The site on riboflavin kinase from Candida glabrata asks a binder to satisfy several kinds of chemistry at once. Its strands mix small hydrophobic side chains with polar ones, a neighbouring helix presents aliphatic surface between charges, and the surrounding loops offer aromatic rings, backbone groups and more charges of both signs. The problem is to cover the greasy parts without stranding the polar ones, here with a three-helix minibinder of 63 residues.

The target sequence is: MTVRDVDVPIPEQPGAPYPIVTKCCDIVCGFGRGSSELGIPTANVPVDQLPEVVNKLELGVYFGYAKVTPVAHDLEQVEREDGRVVSYNYGSHLEEDNGDLEVLPVVLSVGKNPFYHNDFKTVEIHILHDFKSTFYGAKIKFNILGYVRPELDYTSKEALIEDIKTDIEISKQVLDTEPYRAHMAELLK

The starting binder is: SEAEDMYRITMEIFADMLNTPKLSDDDKEDIQELKEKYENSEDKGNPHFIKYLATIYYFIEQQ

Predicted complex (target, then binder):
Amino acid sequence: MTVRDVDVPIPEQPGAPYPIVTKCCDIVCGFGRGSSELGIPTANVPVDQLPEVVNKLELGVYFGYAKVTPVAHDLEQVEREDGRVVSYNYGSHLEEDNGDLEVLPVVLSVGKNPFYHNDFKTVEIHILHDFKSTFYGAKIKFNILGYVRPELDYTSKEALIEDIKTDIEISKQVLDTEPYRAHMAELLK
Amino acid sequence: SEAEDMYRITMEIFADMLNTPKLSDDDKEDIQELKEKYENSEDKGNPHFIKYLATIYYFIEQQ
Repeated sequence: MTVRDVDVPIPEQPGAPYPIVTKCCDIVCGFGRGSSELGIPTANVPVDQLPEVVNKLELGVYFGYAKVTPVAHDLEQVEREDGRVVSYNYGSHLEEDNGDLEVLPVVLSVGKNPFYHNDFKTVEIHILHDFKSTFYGAKIKFNILGYVRPELDYTSKEALIEDIKTDIEISKQVLDTEPYRAHMAELLK
Repeated sequence: SEAEDMYRITMEIFADMLNTPKLSDDDKEDIQELKEKYENSEDKGNPHFIKYLATIYYFIEQQ
């Protein structure tokens, strides 16, 4: 069960406030999840590097494009606030022939951090691409091009997973239209 | 309540992640640590966190 019926129309082309385009931002470890060799990694950006307009966005699910760029830096072990050590490779294992450095579609979640008592909104970036390794310490530039749905509450795991699948399907479909694809160029500068 | 449902769903997802053969032991240690941080948090119904966790789980299960 969802909290409400969600059928938010998505315009044929981005309109105000979109596009929202970021600067190159640091990729840091998110809610403690360090790495996955298994699929779509999350990228987290320090709140102070997000454009102020993010704090004016409705909570929920968004879509856009992102580009990850490696940084020349030695491998580093970084201690999280909870004491666990995470490896920062600064994107040194990103593979151009796997498409890792391309402008890639993303699903974004705008919300509030459950672990801190503040009003800042955070963005969790889910890159729709099969990376082979983590890339903490690399840079990410992304845009926000549209809104999919608000945050919802669920009564079952199955309903939640189905909505995540739907978010991804909607985002891929819209991003693969010319008016939205045209905004990939913003991330090449 | 909605918060009780979201807590139960989140704990179900953590259990599934900790039991799947698709995650390494190192990944499961990360998940166990995240679960403990979540259980000690005050906002266990937070939709942003729960969506984050479920998205990771969804992609693990697609493999």

All structures and changes in binding are computed, and none has been confirmed by measurement. Each mutant is made from the best design so far, the parent, and compared with it.

The first mutant combines K51Y and Y58L, and its affinity is estimated to be far lower than the parent's. In the parent's third helix, Lys51 rests on target Val61, and Tyr58 lies against target Ile164, Lys165 and Ile168. The mutant cannot be placed reliably on the kinase, so there are no new contacts to tell us which substitution is responsible.

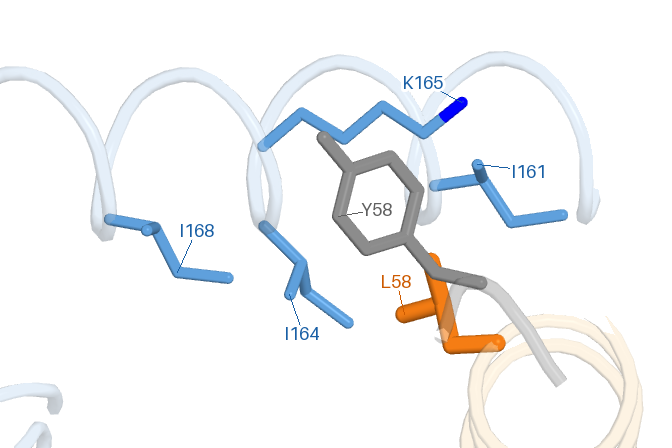
Y58L is shown near target Ile161, Ile164, Lys165 and Ile168, with the old side chain gray, the new one orange and target residues blue. Dashes in these pictures mark polar contacts in a single prediction; some don't hold up in repeat predictions, and the text doesn't count them.

By the model's reckoning, the mutant with R8N, E29Y and T55N is probably a weaker binder than the parent. Asn8 loses the arginine's hydrogen bond to the backbone of target Thr155, Tyr29 trades a salt bridge with target Arg84 for simple packing, and Asn55 only grazes target His126 and Ile164, where threonine sat snugly. Any of these could contribute.

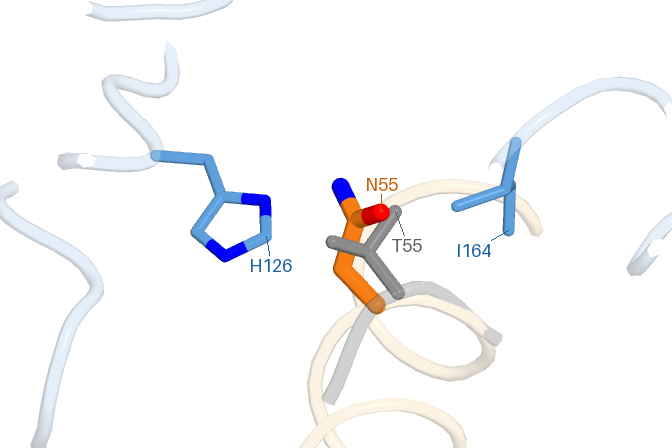
T55N is shown beside target His126 and Ile164.

For E42Q, H48E and Q63M together, the predicted binding call is a loss. Binder His48 lies on the target's strands, hydrogen-bonding to Ser109 and Thr122, whereas glutamate loses both bonds and touches target Gly111 and Glu151. Met63 also gives up the glutamine's bond to the backbone of target Leu38, while position 42 stays peripheral. I suspect position 48 most, though it is not tested alone.

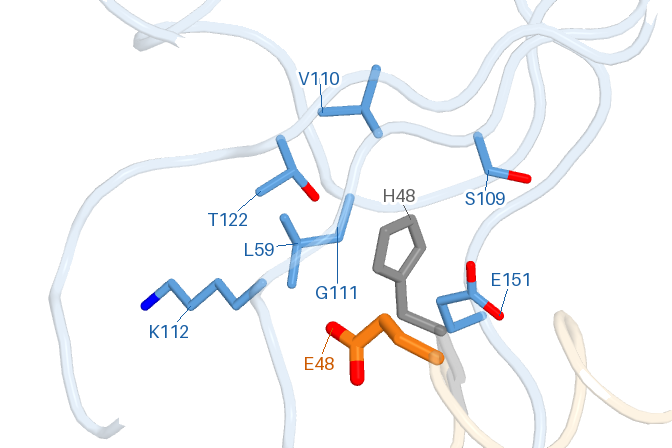
H48E is shown among target Ser109, Gly111, Thr122 and Glu151.

With K37F and K51Y, the modelled grip on the target is far looser than before. Phe37 loses the lysine's contact with target Phe115. Tyr51 reaches beyond target Val61 to Gly39, Val107, His126 and Ile164 and hydrogen-bonds to Asp167. That looks attractive locally, but the whole binder sits differently, so these contacts cannot simply be added to the parent's.

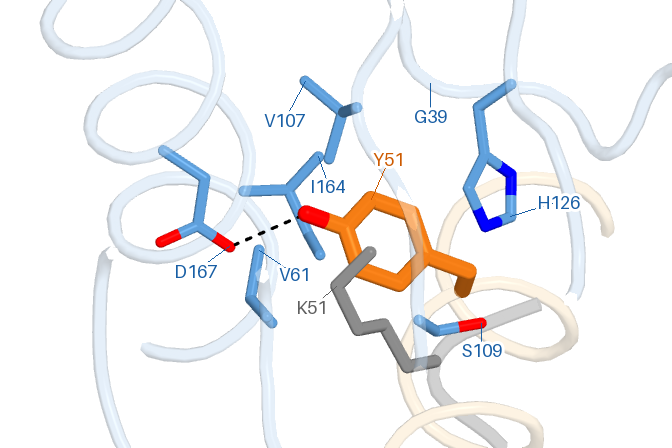
K51Y is shown with target Gly39, Val61, Val107, His126, Ile164 and Asp167.

K51Y alone gives an estimated affinity far below the parent's. Where lysine lay against target Val61, tyrosine leaves the binder without a dependable placement. This substitution is therefore enough to do the damage in the starting sequence, perhaps because the interface as it stands cannot accommodate a rigid ring there.

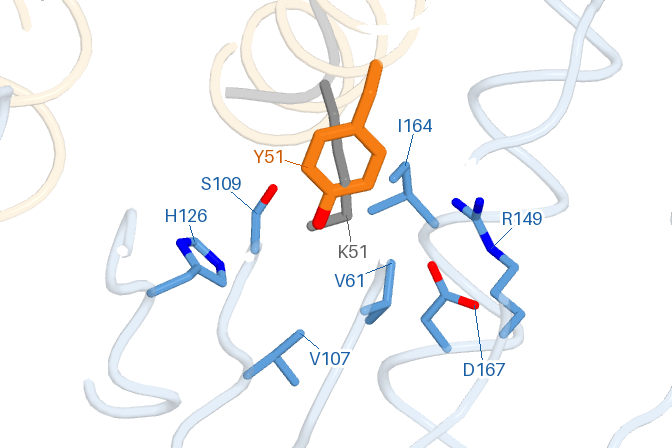
K51Y is shown near target Val61, Ser109, His126, Arg149 and Asp167.

The Y52F mutant is reckoned by the model to bind about as well as the parent. The ring keeps its contacts with target Phe31, Thr42 and Glu124 and adds Gly34, which suggests that the hydroxyl contributes little. The starting design remains the parent.

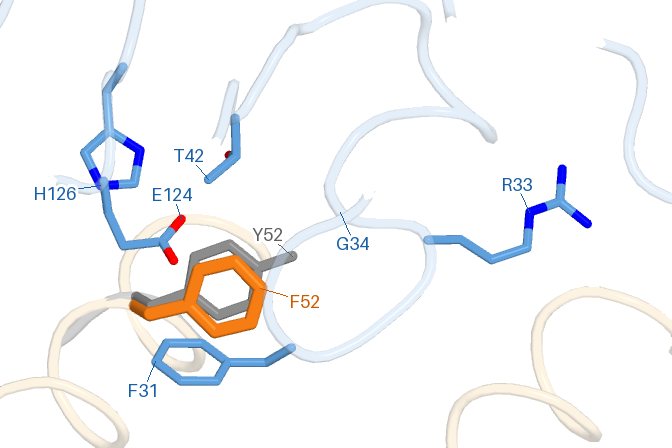
Y52F is shown among target Phe31, Gly34, Thr42 and Glu124.

For E2A, K51Y and I56E together, the computed call is a gain in binding. Ala2 still touches target Asp153 but removes a carboxylate from beside it. Tyr51 keeps the contact with target Val61, adds Ser109, His126 and Ile164, and hydrogen-bonds to Asp167. Where Ile56 hardly reached the target, Glu56 forms a salt bridge with its Arg33, lies against Pro41 and hydrogen-bonds to Thr42.

Since K51Y alone is so damaging, one or both companions must change the balance. Relief of repulsion and a new hold on the Arg33 loop are both plausible, and this mutant does not separate them. All three substitutions pass into the new parent.

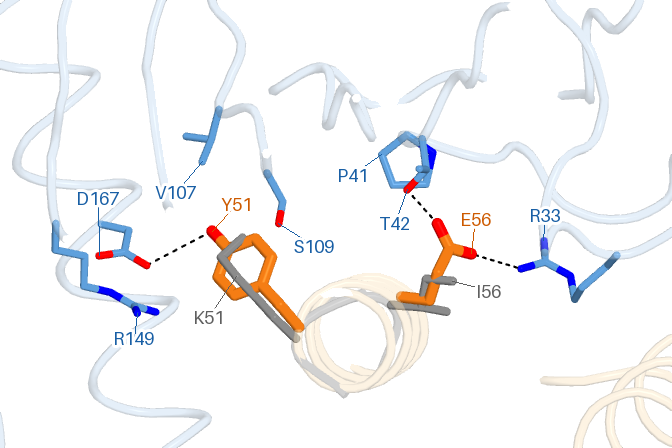
K51Y and I56E are shown with target Arg33, Pro41, Thr42, Ser109 and Asp167.

Adding A2N, D30Y and H48N makes the predicted grip far looser. Asn2 gains a hydrogen bond to target Asp153. Tyr30 bonds to the target backbone at Gly32 and Arg33, where aspartate used Gly34 and Ser35. Asn48 retains only target Gly111, losing the histidine's bonds to Ser109 and Thr122 and most of its packing. Removal of that ring again accompanies a loss, although the bulk at position 30 may also matter.

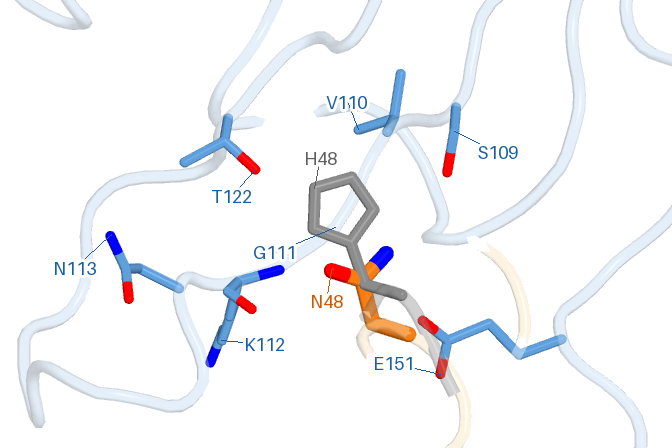
H48N is shown among target Ser109, Val110, Gly111, Lys112 and Thr122.

The E29A mutant's affinity is estimated to be close to the parent's. In this parent, binder Glu29 has no persistent partner on the target, and alanine finds none either, so there is apparently little to lose.

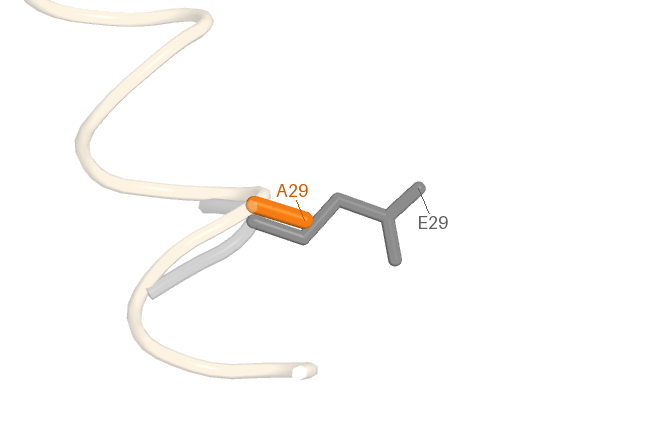
E29A is shown with no target residue near enough to be drawn.

By the model's reckoning, E33A makes about as good a binder as the parent. Binder Glu33 leans on target Arg84, while alanine only brushes it and Asp82. Binder Glu29 picks up a salt bridge to that arginine, so neighbouring acids on the second helix may cover for one another.

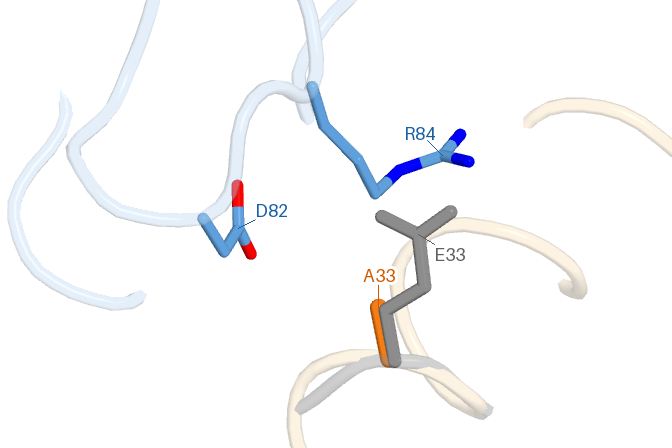
E33A is shown beside target Asp82 and Arg84.

The predicted call for Y51R is essentially no change in binding. Arginine keeps the contacts with target Val61 and Ile164 and replaces the hydrogen bond to Asp167 with a salt bridge, but it also brings positive charge near target Arg149. These effects may cancel. In this background, either side chain seems able to cross the hydrophobic patch and reach the acid, and the parent keeps tyrosine.

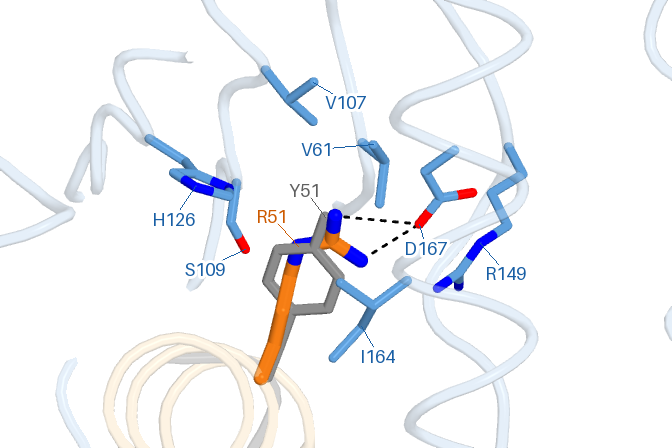
Y51R is shown with target Val61, Arg149, Ile164 and Asp167.

With Y58L alone, the computed grip is slightly tighter than before. Tyrosine lay against target Lys165 and Ile168, whereas leucine settles on Ile161, and a branched aliphatic side chain may suit that part of the target helix better. Contacts also shift elsewhere, including a new salt bridge from binder Asp26 to target Arg84, so the gain need not be local. Leu58 is carried forward, and its poor showing in the first mutant probably reflects the accompanying K51Y.

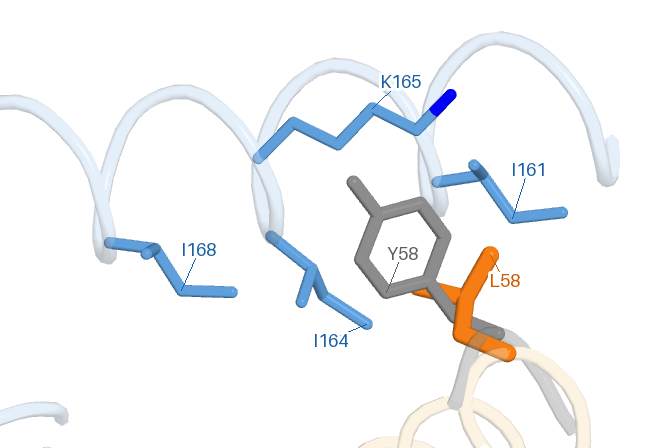
Y58L is shown against target Ile161, Ile164, Lys165 and Ile168.

Combining Y38F and I50A gives an affinity estimated to be slightly higher than the parent's. Phe38 stays on target Phe115 but lets go of Pro114, and Ala50 largely withdraws from target Leu160, which isoleucine contacted. The contacts do not explain the improvement, and neither substitution can claim it alone. Both enter the parent.

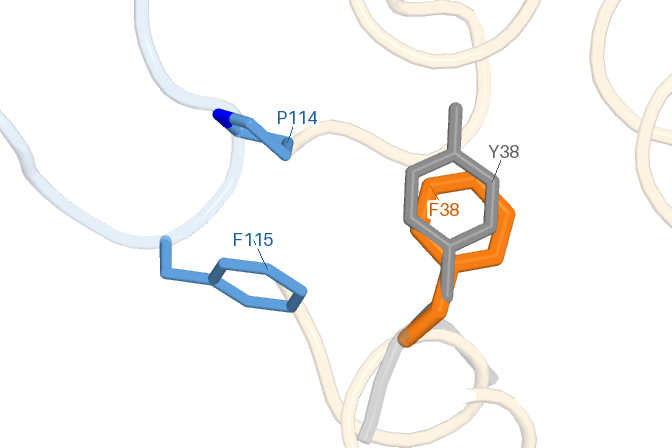
Y38F is shown beside target Pro114 and Phe115.

The mutant carrying E33A and E56L is modelled as binding about as well as this parent. Ala33 removes an acid from beside target Asp82 while still touching Arg84. Leu56 stays against target Arg33 but loses the salt bridge and the Pro41 contact. Either the effects offset each other or that bridge matters less than its appearance suggests.

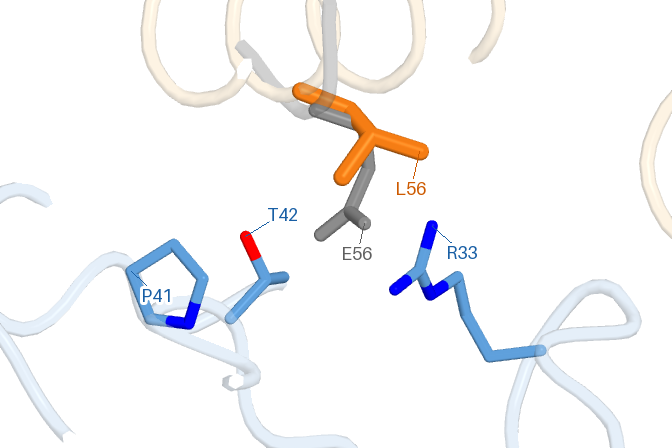
E56L is shown with target Arg33, Pro41 and Thr42.

For P47R, the computed binding call is no real change. Proline, at the start of the binder's third helix, touches target Glu151, and arginine adds Leu152 and a salt bridge to Asp153. The cost of desolvating and ordering a long charged side chain may consume what the pairing provides.

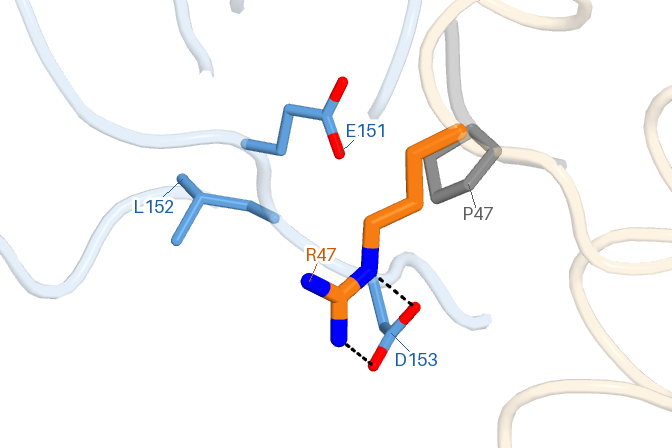
P47R is shown alongside target Glu151, Leu152 and Asp153.

With E33S, H48F and F59D, the expected grip is neither tighter nor looser than before. Ser33 keeps the contact with target Arg84 and removes the charge near Asp82. Asp59 stays on target Pro41, exchanging the phenylalanine's contacts with Gly39 and Ile40 for a hydrogen bond to His126.

Phe48 cannot make the histidine's hydrogen bonds, yet it covers the same strand surface and extends to target Phe31 and Lys112. Set beside the glutamate and asparagine mutants, this suggests that a flat ring matters more here than the bonds, though each comparison involves other substitutions.

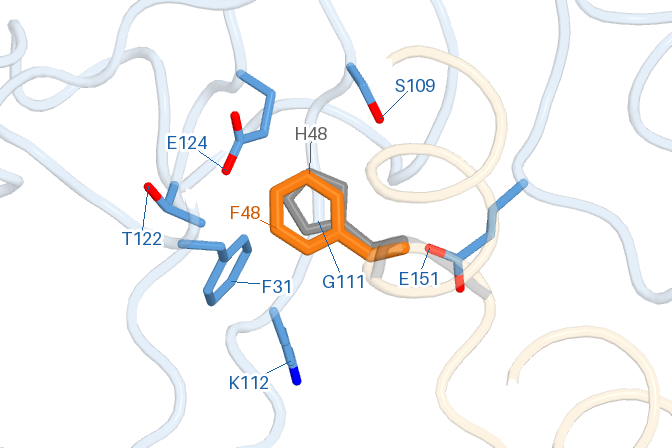
H48F is shown among target Phe31, Ser109, Gly111, Lys112, Thr122 and Glu124.

The mutant with R8Y, I13Q and D27T has an estimated affinity far below the parent's. Tyr8 loses the bond to the backbone of target Thr155, and Gln13 puts a polar group where isoleucine lay against target Lys157. Thr27 leaves the aspartate's partners, target Arg33 and Ser35, for Ser36, Glu37 and Leu38. The blame cannot be divided, but this loss and the probable one with R8N both involve removing the same backbone hydrogen bond.

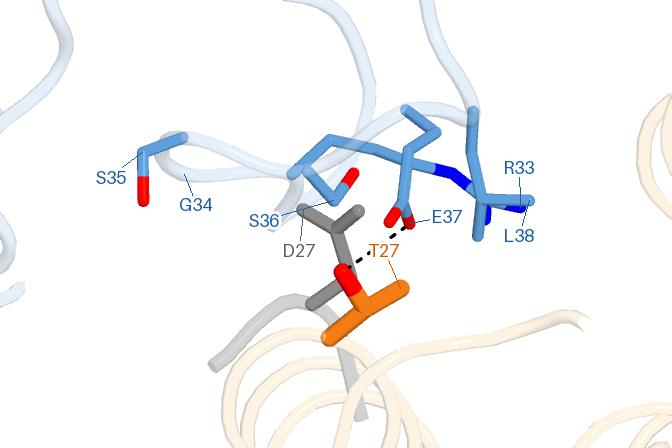
D27T is shown beside the target loop from Arg33 to Leu38.

Pairing E33A with P47R yields, by the model's reckoning, about as good a binder as the parent. Ala33 retreats from target Asp82 and Arg84, and Arg47 again adds a bridge to target Asp153. Substitutions that were each neutral alone appear to remain so together.

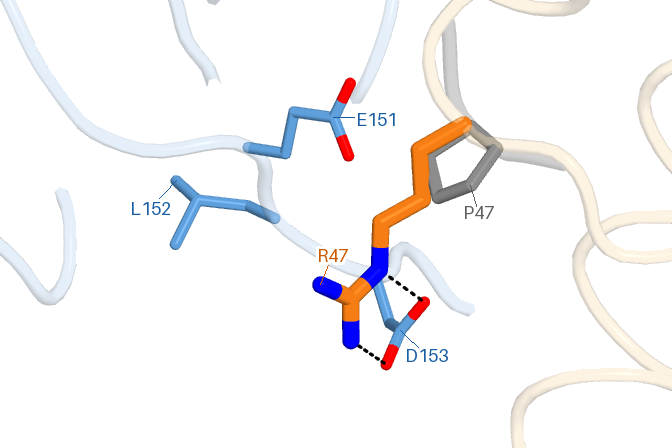
P47R is shown near target Glu151, Leu152 and Asp153.

For S41V with E56L, the predicted call is little or no change in binding. Valine touches target Phe115 as serine did, while Leu56 loses the glutamate's hold on target Arg33 and Pro41 and finds no lasting replacement. With both E56L mutants holding level, the salt bridge looks dispensable in this parent, whatever it contributed on arrival.

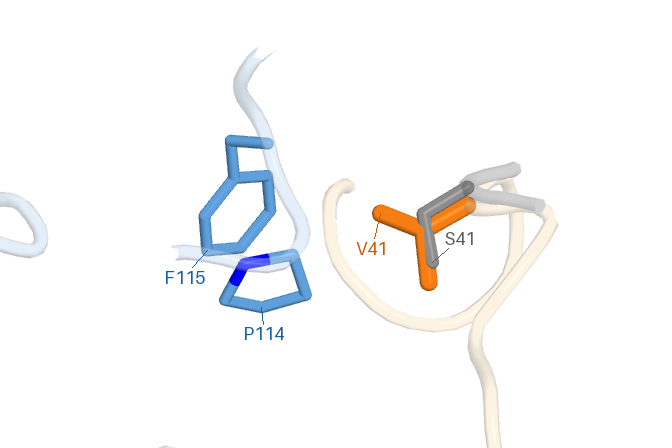
S41V is shown next to target Pro114 and Phe115.

The best design overall is thus the parent carrying E2A, Y38F, I50A, K51Y, I56E and Y58L, which is predicted to bind far better than the start.

Its sequence is: SAAEDMYRITMEIFADMLNTPKLSDDDKEDIQELKEKFENSEDKGNPHFAYYLATEYLFIEQQ

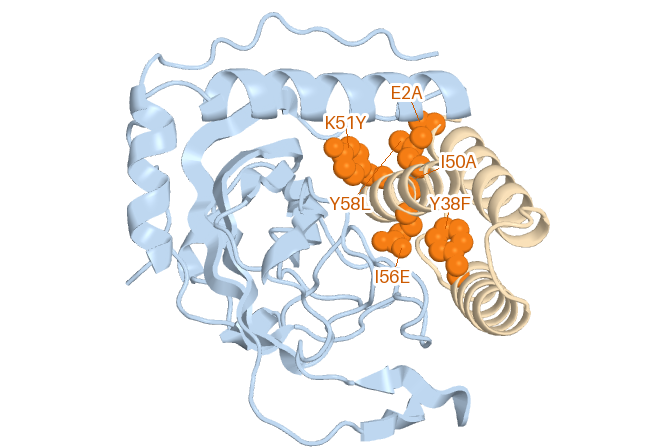
The whole final complex is shown with the target pale blue, the binder pale orange and the side chains that differ from the start as orange spheres.

The predictions favor a binder whose third helix lays rings across the target's strands. Position 48 appears to want histidine or phenylalanine over target Ser109, Gly111 and Thr122, and position 52 takes tyrosine or phenylalanine against target Phe31 and Glu124. Position 51 can use tyrosine or arginine to reach past target Val61 and Ile164 to Asp167, but context matters, since tyrosine is favored only in designs descended from its combination with E2A and I56E. At position 58, leucine is slightly preferred to tyrosine against target Ile161.

Around that core, the favored design sets binder Phe38 and Phe49 against target Phe115 and keeps small, neutral alanines at positions 2 and 50. Its first helix offers Arg8 to the backbone of target Thr155 and Ile13 to target Lys157, and its second offers Asp27 to target Arg33 and Ser35, although none of these roles is tested in isolation. The predictions argue against glutamate or asparagine at binder position 48, against replacing Arg8, Ile13 and Asp27 together, and against putting Tyr51 into the starting sequence alone. They give little reason to chase charged contacts from positions 29, 33 or 47, which come and go with little change in computed binding.